The nanobody here covers a mixed surface: greasy strands at its centre, a helix along one side, and a strip of charged and polar residues along the other. That surface belongs to the C-terminal sensor domain of a DeoR-like transcriptional repressor from Enterobacteriaceae. Every structure and every outcome below is computed; no binding measurement stands behind any of them, and whether any of these designs really binds is unknown.

Target sequence: MKRSIAQAAVELVKPGHRIILDSGTTTFEIARMLRQHTDVIAMTNGMNVANALLEAEGVELLMTGGHLRRQSQSFYGDRAEQSLQNYHFDLLFLGVDAIDLDRGEYA

Starting nanobody: QVQLVESGGGLVQAGGSLRLSCAASGITYSIWFMAWYRQDPGKQRALVARIFDDGNIRYDDSVKGRFTISRDNAKNTVHLQMNSLKPEDTAVYYCNAVTLGGLRQYWGQGTQVTVSS

A model of the two together, with the target as the first chain:
Amino acid sequence: MKRSIAQAAVELVKPGHRIILDSGTTTFEIARMLRQHTDVIAMTNGMNVANALLEAEGVELLMTGGHLRRQSQSFYGDRAEQSLQNYHFDLLFLGVDAIDLDRGEYA
Amino acid sequence: QVQLVESGGGLVQAGGSLRLSCAASGITYSIWFMAWYRQDPGKQRALVARIFDDGNIRYDDSVKGRFTISRDNAKNTVHLQMNSLKPEDTAVYYCNAVTLGGLRQYWGQGTQVTVSS
């Protein structure tokens, strides 16, 4: 059986990481797989993702503020933007993509 | 209604250059980053270059030194200067933008780049 996208993505998460999870279905599956992880800080704008992390005792859960978009059950707006600014994050999980936020390279 | 419109693709001889442009309209919140992806037939889209709102950049190793990404934050435009083109660079190139205030992802329709030997 082929390894799932979520399974591959969760293997990127290491102790000491600060990560961002959006509100998508793949990202929800990643959140469910983080229950065994320790020393992780996870920020999300998704109610579904936050609920999946409630029992992940090794993950410090942060939520963006903002306005709720009920259709996607996710927060948006200026306060959501502010929640993400001026913090260091290592990884962004966005839809099916895992994005390394260590940008590294020059212009 | 958010729209990303690519331009600048086409046919070019190996060793030549192209400049891709993408203009984003209808976006209410800050664009955190913009990127160019490529798609080969039968494959998933792959990152070519990404540029964040603070100017930090990530390139795929295969294009470093040949391609340059740039953006104009005031106009919500991103450009990809493609120099020293190779036949292997032939693909459909897609513009991508992600907003900070909702982590919303937007895609353009794609522009064909064809590099002949």

Residues are numbered sequentially along each chain as shown, not by an antibody scheme. On the target, Ile20, Leu92, Leu94 and Ile99 supply much of the greasy centre, Glu81 and Leu84 lie on the helix, and Leu101 to Ala107 form the polar strip. In the starting design, CDR1 residues Trp32 and Phe33 cover the centre. CDR3 residues Leu100 and Leu103 reach the helix, and CDR2 lies along the strip, where Asp54 forms a salt bridge with the target's Arg103. Each step is tried on the running best, which is replaced only when the new version is predicted to bind better.

Step 1. What happens with methionine in place of Phe33 in CDR1 and glutamate in place of Phe52 in CDR2?

Prediction: This pair is predicted to bind far worse than the starting design, which remains the running best. Phe33 lies against the target's Leu92 and Ile99, and Phe52 against its Leu101 and Arg103. After the change, neither new side chain is placed with confidence, so there are no new contacts to read. One likely cost is the charge that glutamate brings to a spot where a ring covered Leu101, but the pair does not show which mutation matters more.

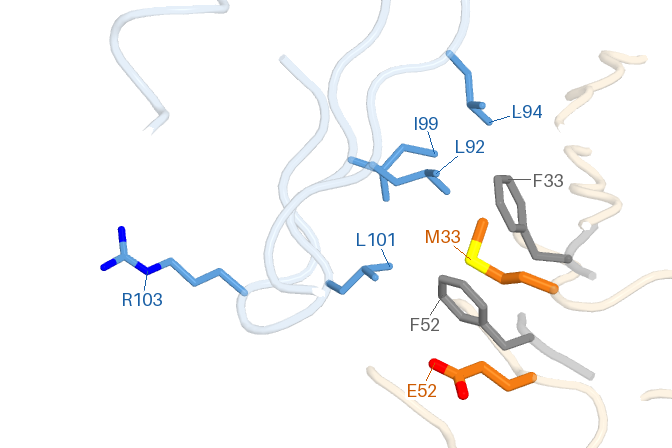
Methionine in place of Phe33 and glutamate in place of Phe52, with the old side chains gray, the new ones orange, and target residues Leu92, Leu94, Ile99, Leu101 and Arg103 blue. The close-ups each come from a single predicted structure, whose polar contacts are dashed; only those that persist from model to model count as bonds in the text.

Step 2. What happens with methionine in place of Phe52 in CDR2 and threonine in place of Gly102 in CDR3?

Prediction: The double mutant is predicted to bind better, and both mutations carry forward into a new running best. Met52 holds no steady contact with the target, while Thr102 lightly meets Asn45 and Tyr76, where Gly102 had a backbone hydrogen bond to Asn45. Nearby, Phe33 and Arg50 now reach Leu101, and Leu103 gains Ile20 but loses Asp22. These exchanges do not clearly account for the gain, and neither mutation can claim it alone.

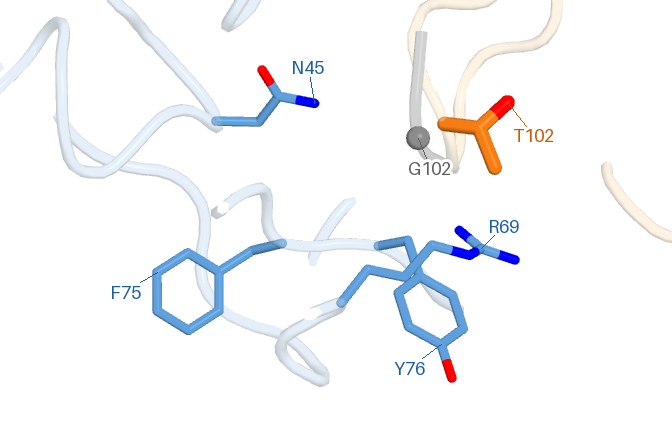
Threonine in place of Gly102, shown with target residues Asn45, Arg69, Phe75 and Tyr76.

Step 3. What happens with histidine in place of Tyr59 in CDR2 and threonine in place of Gly101 in CDR3?

Prediction: Together they are predicted to bind worse, so the running best is unchanged. Tyr59 shares a backbone-to-backbone hydrogen bond with the target's Glu105, and His59 has no lasting contact. At position 101, glycine's backbone pairing with Gly77 gives way to a threonine side-chain hydrogen bond to the Gly77 backbone, plus contact with Glu81. The loss at Glu105 is the plainest change, though the two mutations cannot be separated.

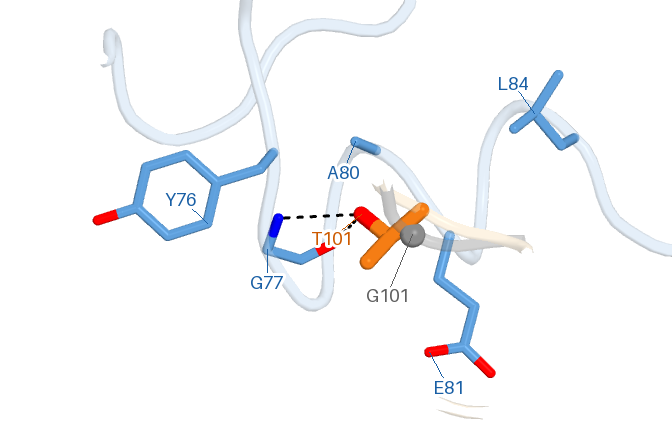
Threonine in place of Gly101, shown with target residues Tyr76, Gly77, Ala80, Glu81 and Leu84.

Step 4. What happens with leucine in place of Phe33, this time as a single mutation?

Prediction: It is predicted to bind worse than the running best, which keeps its phenylalanine. In CDR1, Phe33 covers Leu92, Ile99 and Leu101 on the target; Leu33 only grazes Leu101. Leucine is just as greasy but smaller and without a ring, so the likely problem is lost coverage rather than polarity. Because nothing else is mutated, this result belongs to position 33.

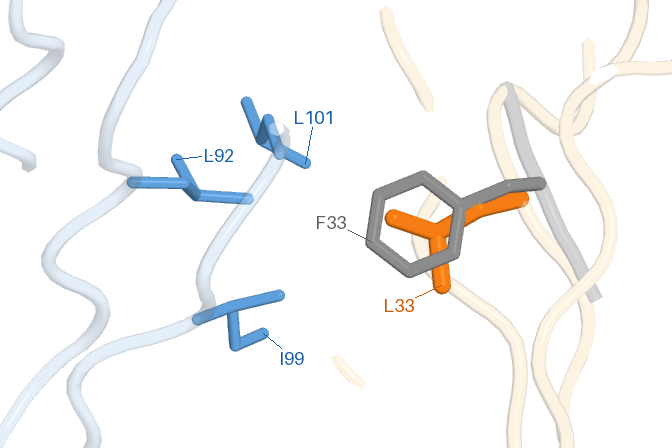
Leucine in place of Phe33, shown with target residues Leu92, Ile99 and Leu101.

Step 5. What happens with isoleucine in place of Tyr29 in CDR1 and tryptophan in place of Arg58 in CDR2?

Prediction: The pair is predicted to bind worse, and neither mutation is kept. Tyr29 sits against Tyr76 and Gly77, while Ile29 has only a faint contact with Glu81. Arg58 makes hydrogen bonds to the backbones of Leu101 and Asp102 and to Tyr106; Trp58 instead bonds to the backbone of Arg103 and lies on Arg103 and Gly104. The backbone link between Gly101 and the target's Gly77 also disappears. Losing Tyr29's ring may contribute, but the pair leaves the shares unknown.

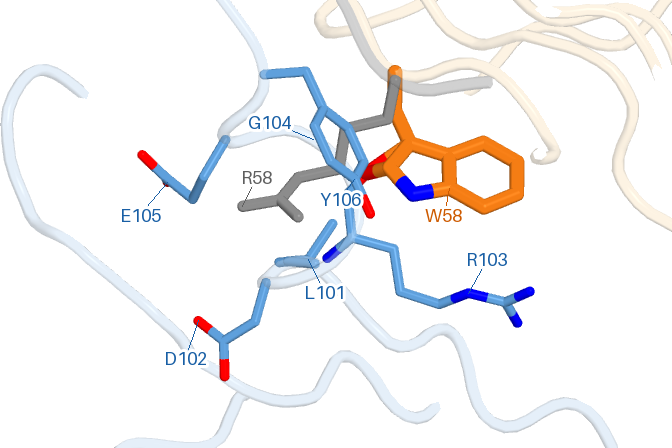
Tryptophan in place of Arg58, shown with target residues Leu101, Asp102, Arg103, Gly104, Glu105 and Tyr106.

Step 6. What happens with leucine in place of Tyr29 and glycine in place of Arg58?

Prediction: This version is predicted to bind far worse, and the running best stands. Leu29 again has only slight contact with Glu81 in place of Tyr29's hold on Tyr76 and Gly77. Gly58 merely grazes Gly104 and Glu105, and Arg58's hydrogen bonds are gone. Glycine has no side chain with which to cover the strip, a likely part of the cost, although the change at position 29 is mixed in.

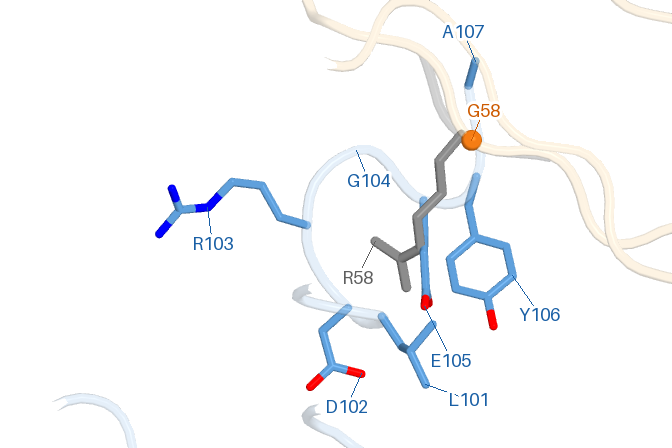
Glycine in place of Arg58, shown with target residues Leu101, Asp102, Arg103, Gly104, Glu105, Tyr106 and Ala107.

Step 7. What happens with tyrosine in place of Leu103 in CDR3?

Prediction: This single mutation is predicted to bind far worse, so Leu103 stays. The leucine touches Ile20, Asn45 and Leu84 on the target. Tyr103 keeps the first two and adds Leu92 and Leu94, but gives up Leu84. Elsewhere, Tyr29 loses Gly77, Ser30 loses its backbone hydrogen bond to Glu81, and Trp32 loses Leu92. The larger side chain may disturb its neighbours, which would explain why more contacts at one position do not help.

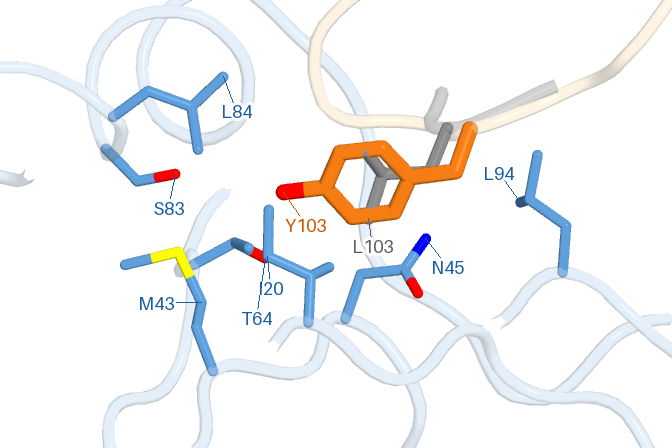
Tyrosine in place of Leu103, shown with target residues Ile20, Met43, Asn45, Thr64, Ser83, Leu84 and Leu94.

Step 8. What happens with glutamine in place of Arg50 in CDR2 and methionine in place of Leu100 in CDR3?

Prediction: The two together are predicted to bind worse, and the running best is retained. Met100 keeps Leu100's contacts with Glu81 and Leu84 and adds Gln85. Arg50 lies against Leu101, whereas Gln50 makes only slight contact with Ile99 and Asp100. The visible loss is therefore at position 50, but contacts alone cannot clear methionine of blame.

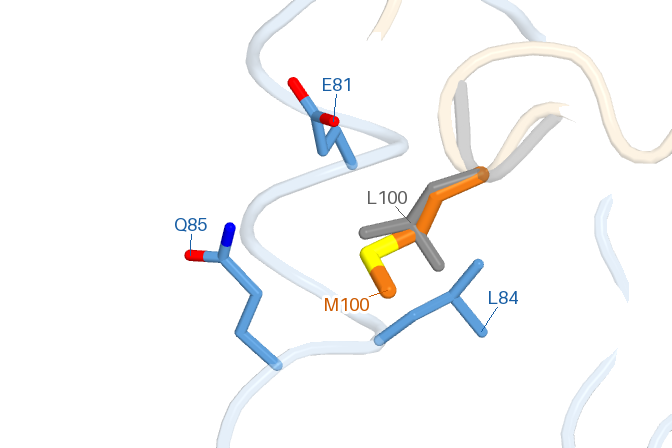
Methionine in place of Leu100, shown with target residues Glu81, Leu84 and Gln85.

Step 9. What happens with leucine in place of Arg58, with Tyr29 left alone?

Prediction: Leucine here is predicted to bind better, and it becomes part of the running best. Arg58's hydrogen bonds to the Leu101 and Asp102 backbones and to Tyr106 vanish, and Leu58 rests on Arg103 and Gly104 instead. Asp54 gains contact with Tyr106, while Phe33 and Arg50 lose Leu101. On contacts alone this looks like a loss; one possible reason for the gain is that a positive charge no longer sits near the target's Arg103.

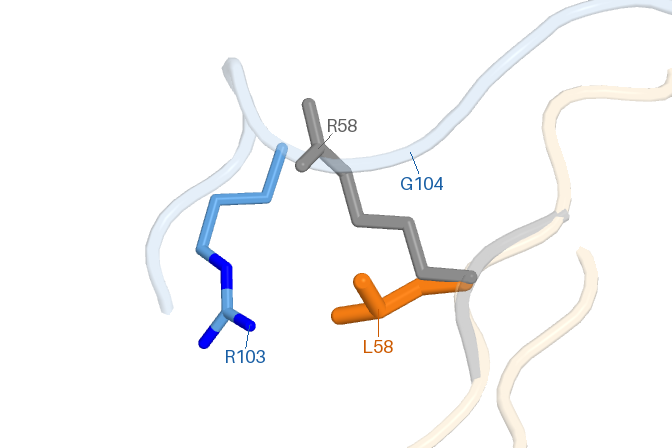
Leucine in place of Arg58, with the old binder laid onto the new pose and target residues Arg103 and Gly104 shown.

Step 10. What happens with leucine in place of Phe33 and arginine in place of Ile57 in CDR2?

Prediction: The combination is predicted to bind worse, so neither mutation is adopted. Phe33 touches Leu92 and Ile99, and Leu33 retains only Ile99. Position 57 keeps its backbone-to-backbone hydrogen bond with Glu105, which does not depend on the side chain. Met52 even gains Leu101. The smaller side chain at position 33 is a likely contributor, in line with Step 4, while the effect of Arg57 remains open.

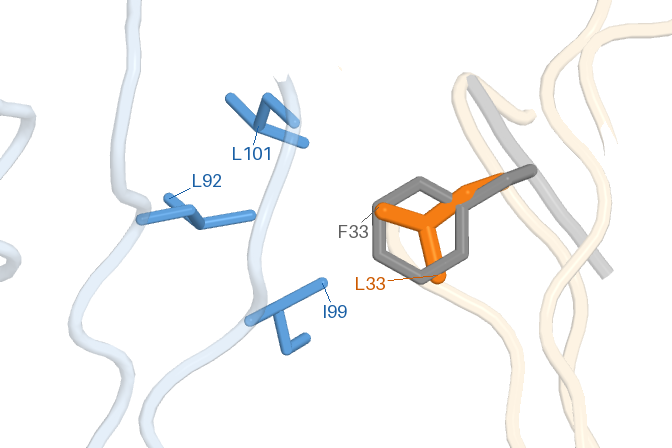
Leucine in place of Phe33, shown with target residues Leu92, Ile99 and Leu101.

Step 11. What happens with methionine in place of Phe33 and alanine in place of Leu100?

Prediction: This pair is predicted to bind far worse, leaving the running best as it was. Met33 keeps Ile99 but loses Leu92. Leu100 spans Glu81, Leu84 and Gln85 on the target helix and the loop beside it, whereas Ala100 reaches only Glu81. Leu103 also lets go of Leu84. Both new side chains cover less than the old ones, which probably hurts, but how the cost divides is unknown.

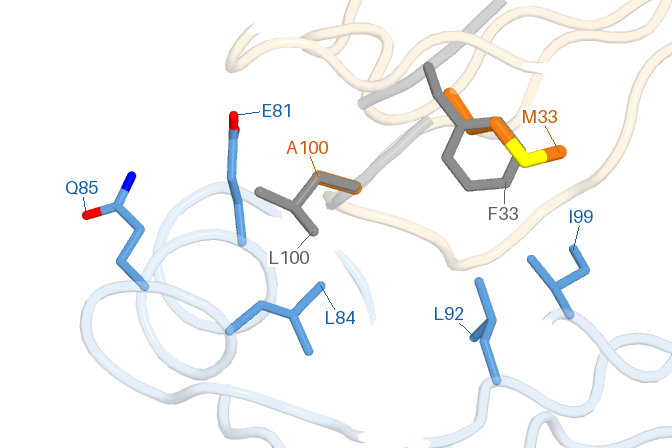
Alanine in place of Leu100 and methionine in place of Phe33, shown with target residues Glu81, Leu84, Gln85, Leu92 and Ile99.

Step 12. What happens with isoleucine in place of Leu100 and glycine in place of Thr102?

Prediction: Together they are predicted to bind far worse, and Leu100 and Thr102 both stay. Ile100 keeps Glu81 and Leu84 but drops Gln85. Gly102 preserves the backbone hydrogen bond to Asn45, yet loses the contact that Thr102 makes with Tyr76. Ser30 also loses its backbone bond to Glu81. These losses look modest beside so large a predicted drop, so the contacts explain it only in part.

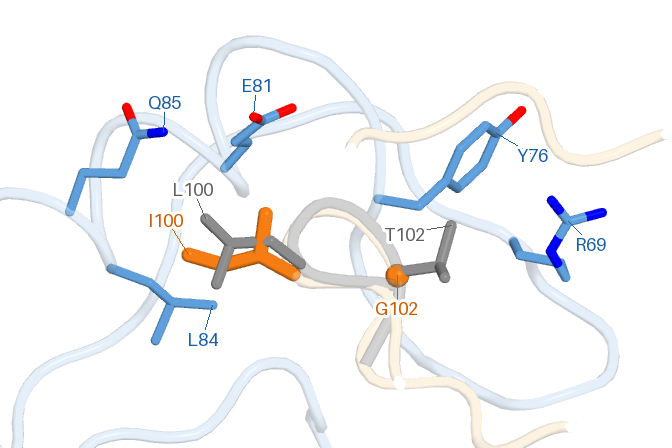
Isoleucine in place of Leu100 and glycine in place of Thr102, shown with target residues Arg69, Tyr76, Glu81, Leu84 and Gln85.

Step 13. What happens with threonine in place of Asn56 in CDR2 and isoleucine in place of Leu100?

Prediction: The pair is predicted to bind worse, and the running best holds. Asn56 touches Gly104 and Tyr106, but Thr56 keeps only Gly104. Next to it, Asp54 loses both its hydrogen bond to Tyr106 and its contact there. Ile100 again gives up Gln85. Weaker coverage of Tyr106 is a reasonable suspect, though isoleucine may share the cost.

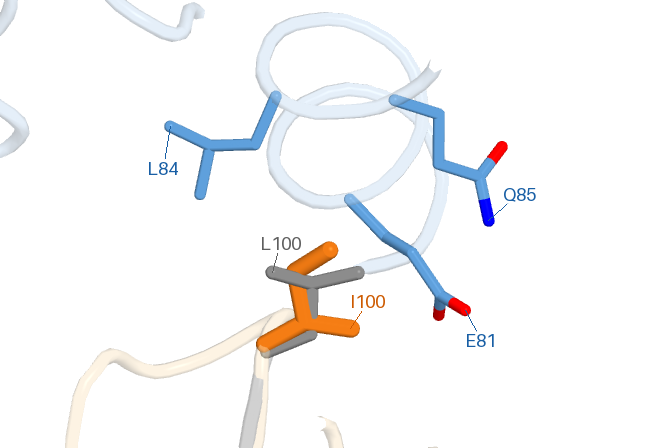
Isoleucine in place of Leu100, shown with target residues Glu81, Leu84 and Gln85.

Step 14. What happens with threonine in place of Tyr29 and valine in place of Leu58?

Prediction: This version is predicted to bind worse, so both original residues remain. Val58 touches the same two target residues as Leu58, Arg103 and Gly104. Thr29, however, trades Tyr29's contacts with Tyr76 and Gly77 for a faint one with Glu81, and Gly101 loses its backbone bond to Gly77. The visible damage lies around position 29, where a small side chain replaces a ring, but valine's own effect is not isolated.

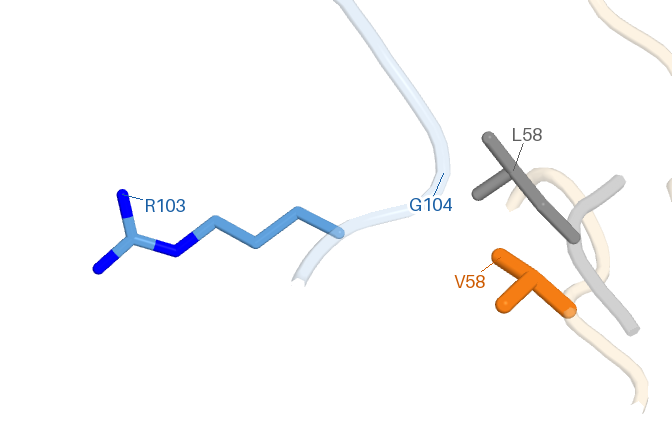
Valine in place of Leu58, shown with target residues Arg103 and Gly104.

Step 15. What happens with leucine in place of Phe33 and asparagine in place of Ile57?

Prediction: The double mutant is predicted to bind worse and is not carried forward. Asn57 maintains the backbone-to-backbone hydrogen bond with Glu105, just as Ile57 does. Leu33 has only light contact with Leu92 and Ile99, which Phe33 covers firmly. Reduced coverage at position 33 again fits the result, while asparagine's share cannot be read from this pair.

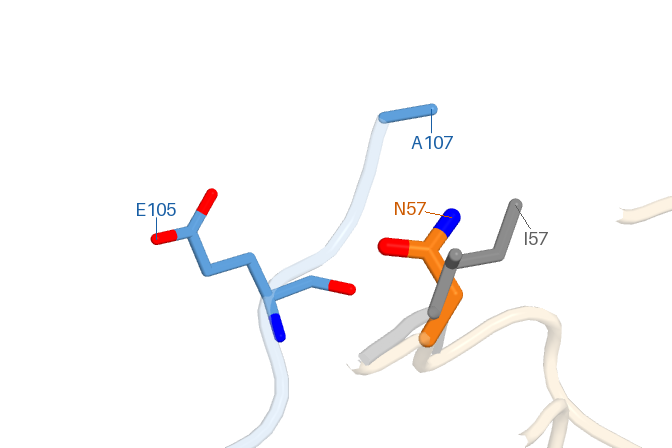
Asparagine in place of Ile57, shown with target residues Glu105 and Ala107.

Step 16. What happens with serine in place of Leu103?

Prediction: Serine is predicted to bind far worse, and the running best keeps Leu103. The leucine lies against Ile20, Asn45 and Leu84; Ser103 cannot be placed with confidence. Serine is small and polar, so it probably leaves greasy target surface uncovered. As a single mutation, this ties the loss to position 103.

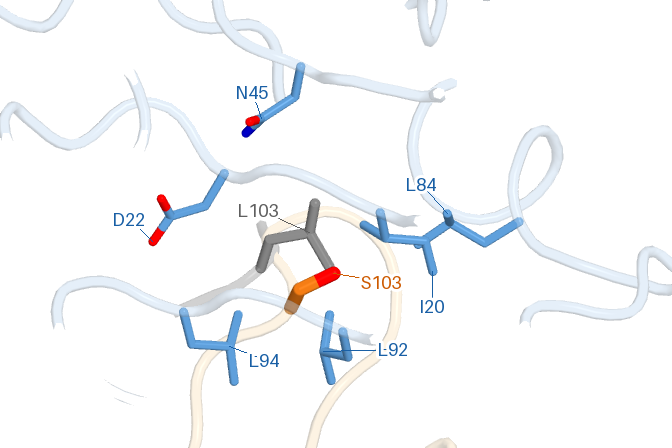
Serine in place of Leu103, shown with target residues Ile20, Asp22, Asn45, Leu84, Leu92 and Leu94.

Step 17. What happens with isoleucine in place of Leu103 and valine in place of Gln105 in CDR3?

Prediction: The pair is predicted to bind far worse, so neither is kept. Leu103 has the contacts just described, and Gln105 touches Leu94 and forms a hydrogen bond with Asp97. Neither replacement is confidently placed. Valine cannot make a side-chain hydrogen bond to Asp97, a likely cost, but isoleucine's shape may matter too.

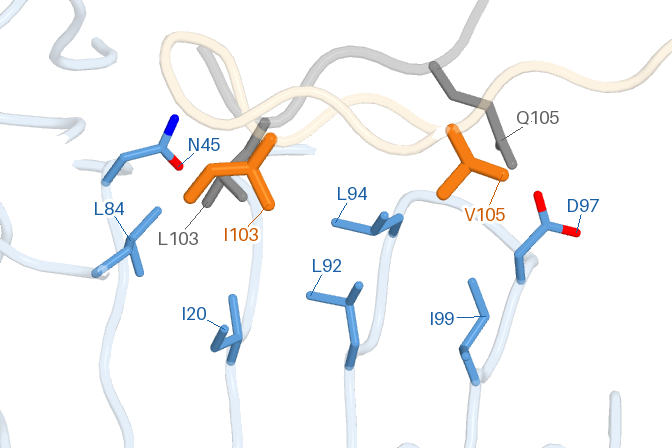
Isoleucine in place of Leu103 and valine in place of Gln105, shown with target residues Ile20, Asn45, Leu84, Leu92, Leu94, Asp97 and Ile99.

Step 18. What happens with glycine in place of Arg50 and tryptophan in place of Asn56, both in CDR2?

Prediction: The pair is predicted to bind better, and both mutations enter the running best. Arg50's side-chain hydrogen bonds to the backbones of Asp100 and Arg103 are lost, and Gly50 has no steady contact. Trp56 bonds to the backbone of Leu101 and covers Leu101, Gly104, Glu105 and Tyr106, more than Asn56 did. Trp32 also gains Phe89 but loses Leu101. The broad aromatic side chain probably helps, though glycine's part is not isolated.

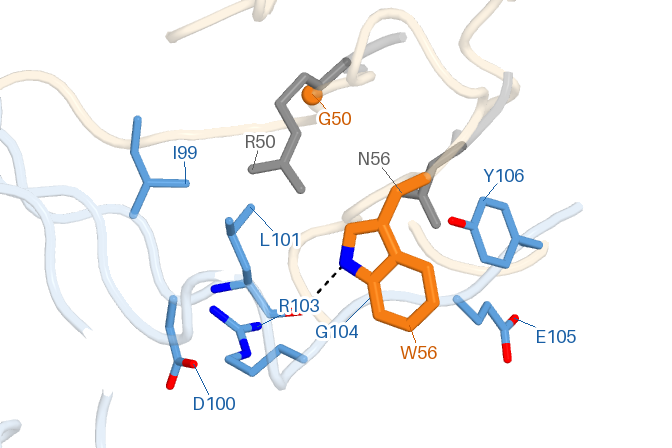
Tryptophan in place of Asn56 and glycine in place of Arg50, shown with target residues Ile99, Asp100, Leu101, Arg103, Gly104, Glu105 and Tyr106.

This last version is the overall best. It differs from the starting design by Gly50, Met52, Trp56, Leu58 and Thr102, and is predicted to bind far better.

Final nanobody: QVQLVESGGGLVQAGGSLRLSCAASGITYSIWFMAWYRQDPGKQRALVAGIMDDGWILYDDSVKGRFTISRDNAKNTVHLQMNSLKPEDTAVYYCNAVTLGTLRQYWGQGTQVTVSS

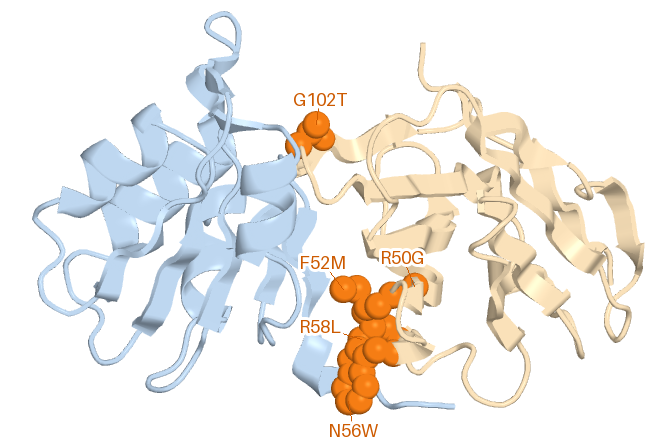
The whole final complex, with the target pale blue, the binder pale orange, and the side chains that differ from the start as orange spheres.

What does this target want from a binder? The predictions favor greasy side chains of the right size over its centre. Leu103 has the clearest case: tyrosine and serine each fail there alone, and isoleucine fails alongside a change at Gln105. Phe33 is next, since leucine alone is worse and every pair that removes the ring is worse too. Leu100 looks worth keeping against Glu81, Leu84 and Gln85, but methionine, alanine and isoleucine were tried there only in pairs.

At the edge near Tyr76 and Gly77, the predictions favor an aromatic residue at position 29, although its replacements always came with changes at position 58. Along the polar strip, leucine at position 58 is supported by a single mutation. Tryptophan at position 56 looks promising for covering Leu101 to Tyr106, but it arrived together with Gly50. Thr102 likewise gained with Met52 and lost when reverted alongside Ile100, which is suggestive rather than proven. Gln105 offers a polar partner for Asp97, and the backbone links to Gly77 and Glu105 seem worth preserving.

What is best avoided is a small or polar residue at position 103, a smaller side chain at position 33, and glutamate at position 52, with the caution that glutamate was tested only beside Met33. Counting contacts is not enough either: Tyr103 gains some and is predicted to be far worse, while Leu58 gives up hydrogen bonds and is predicted to be better.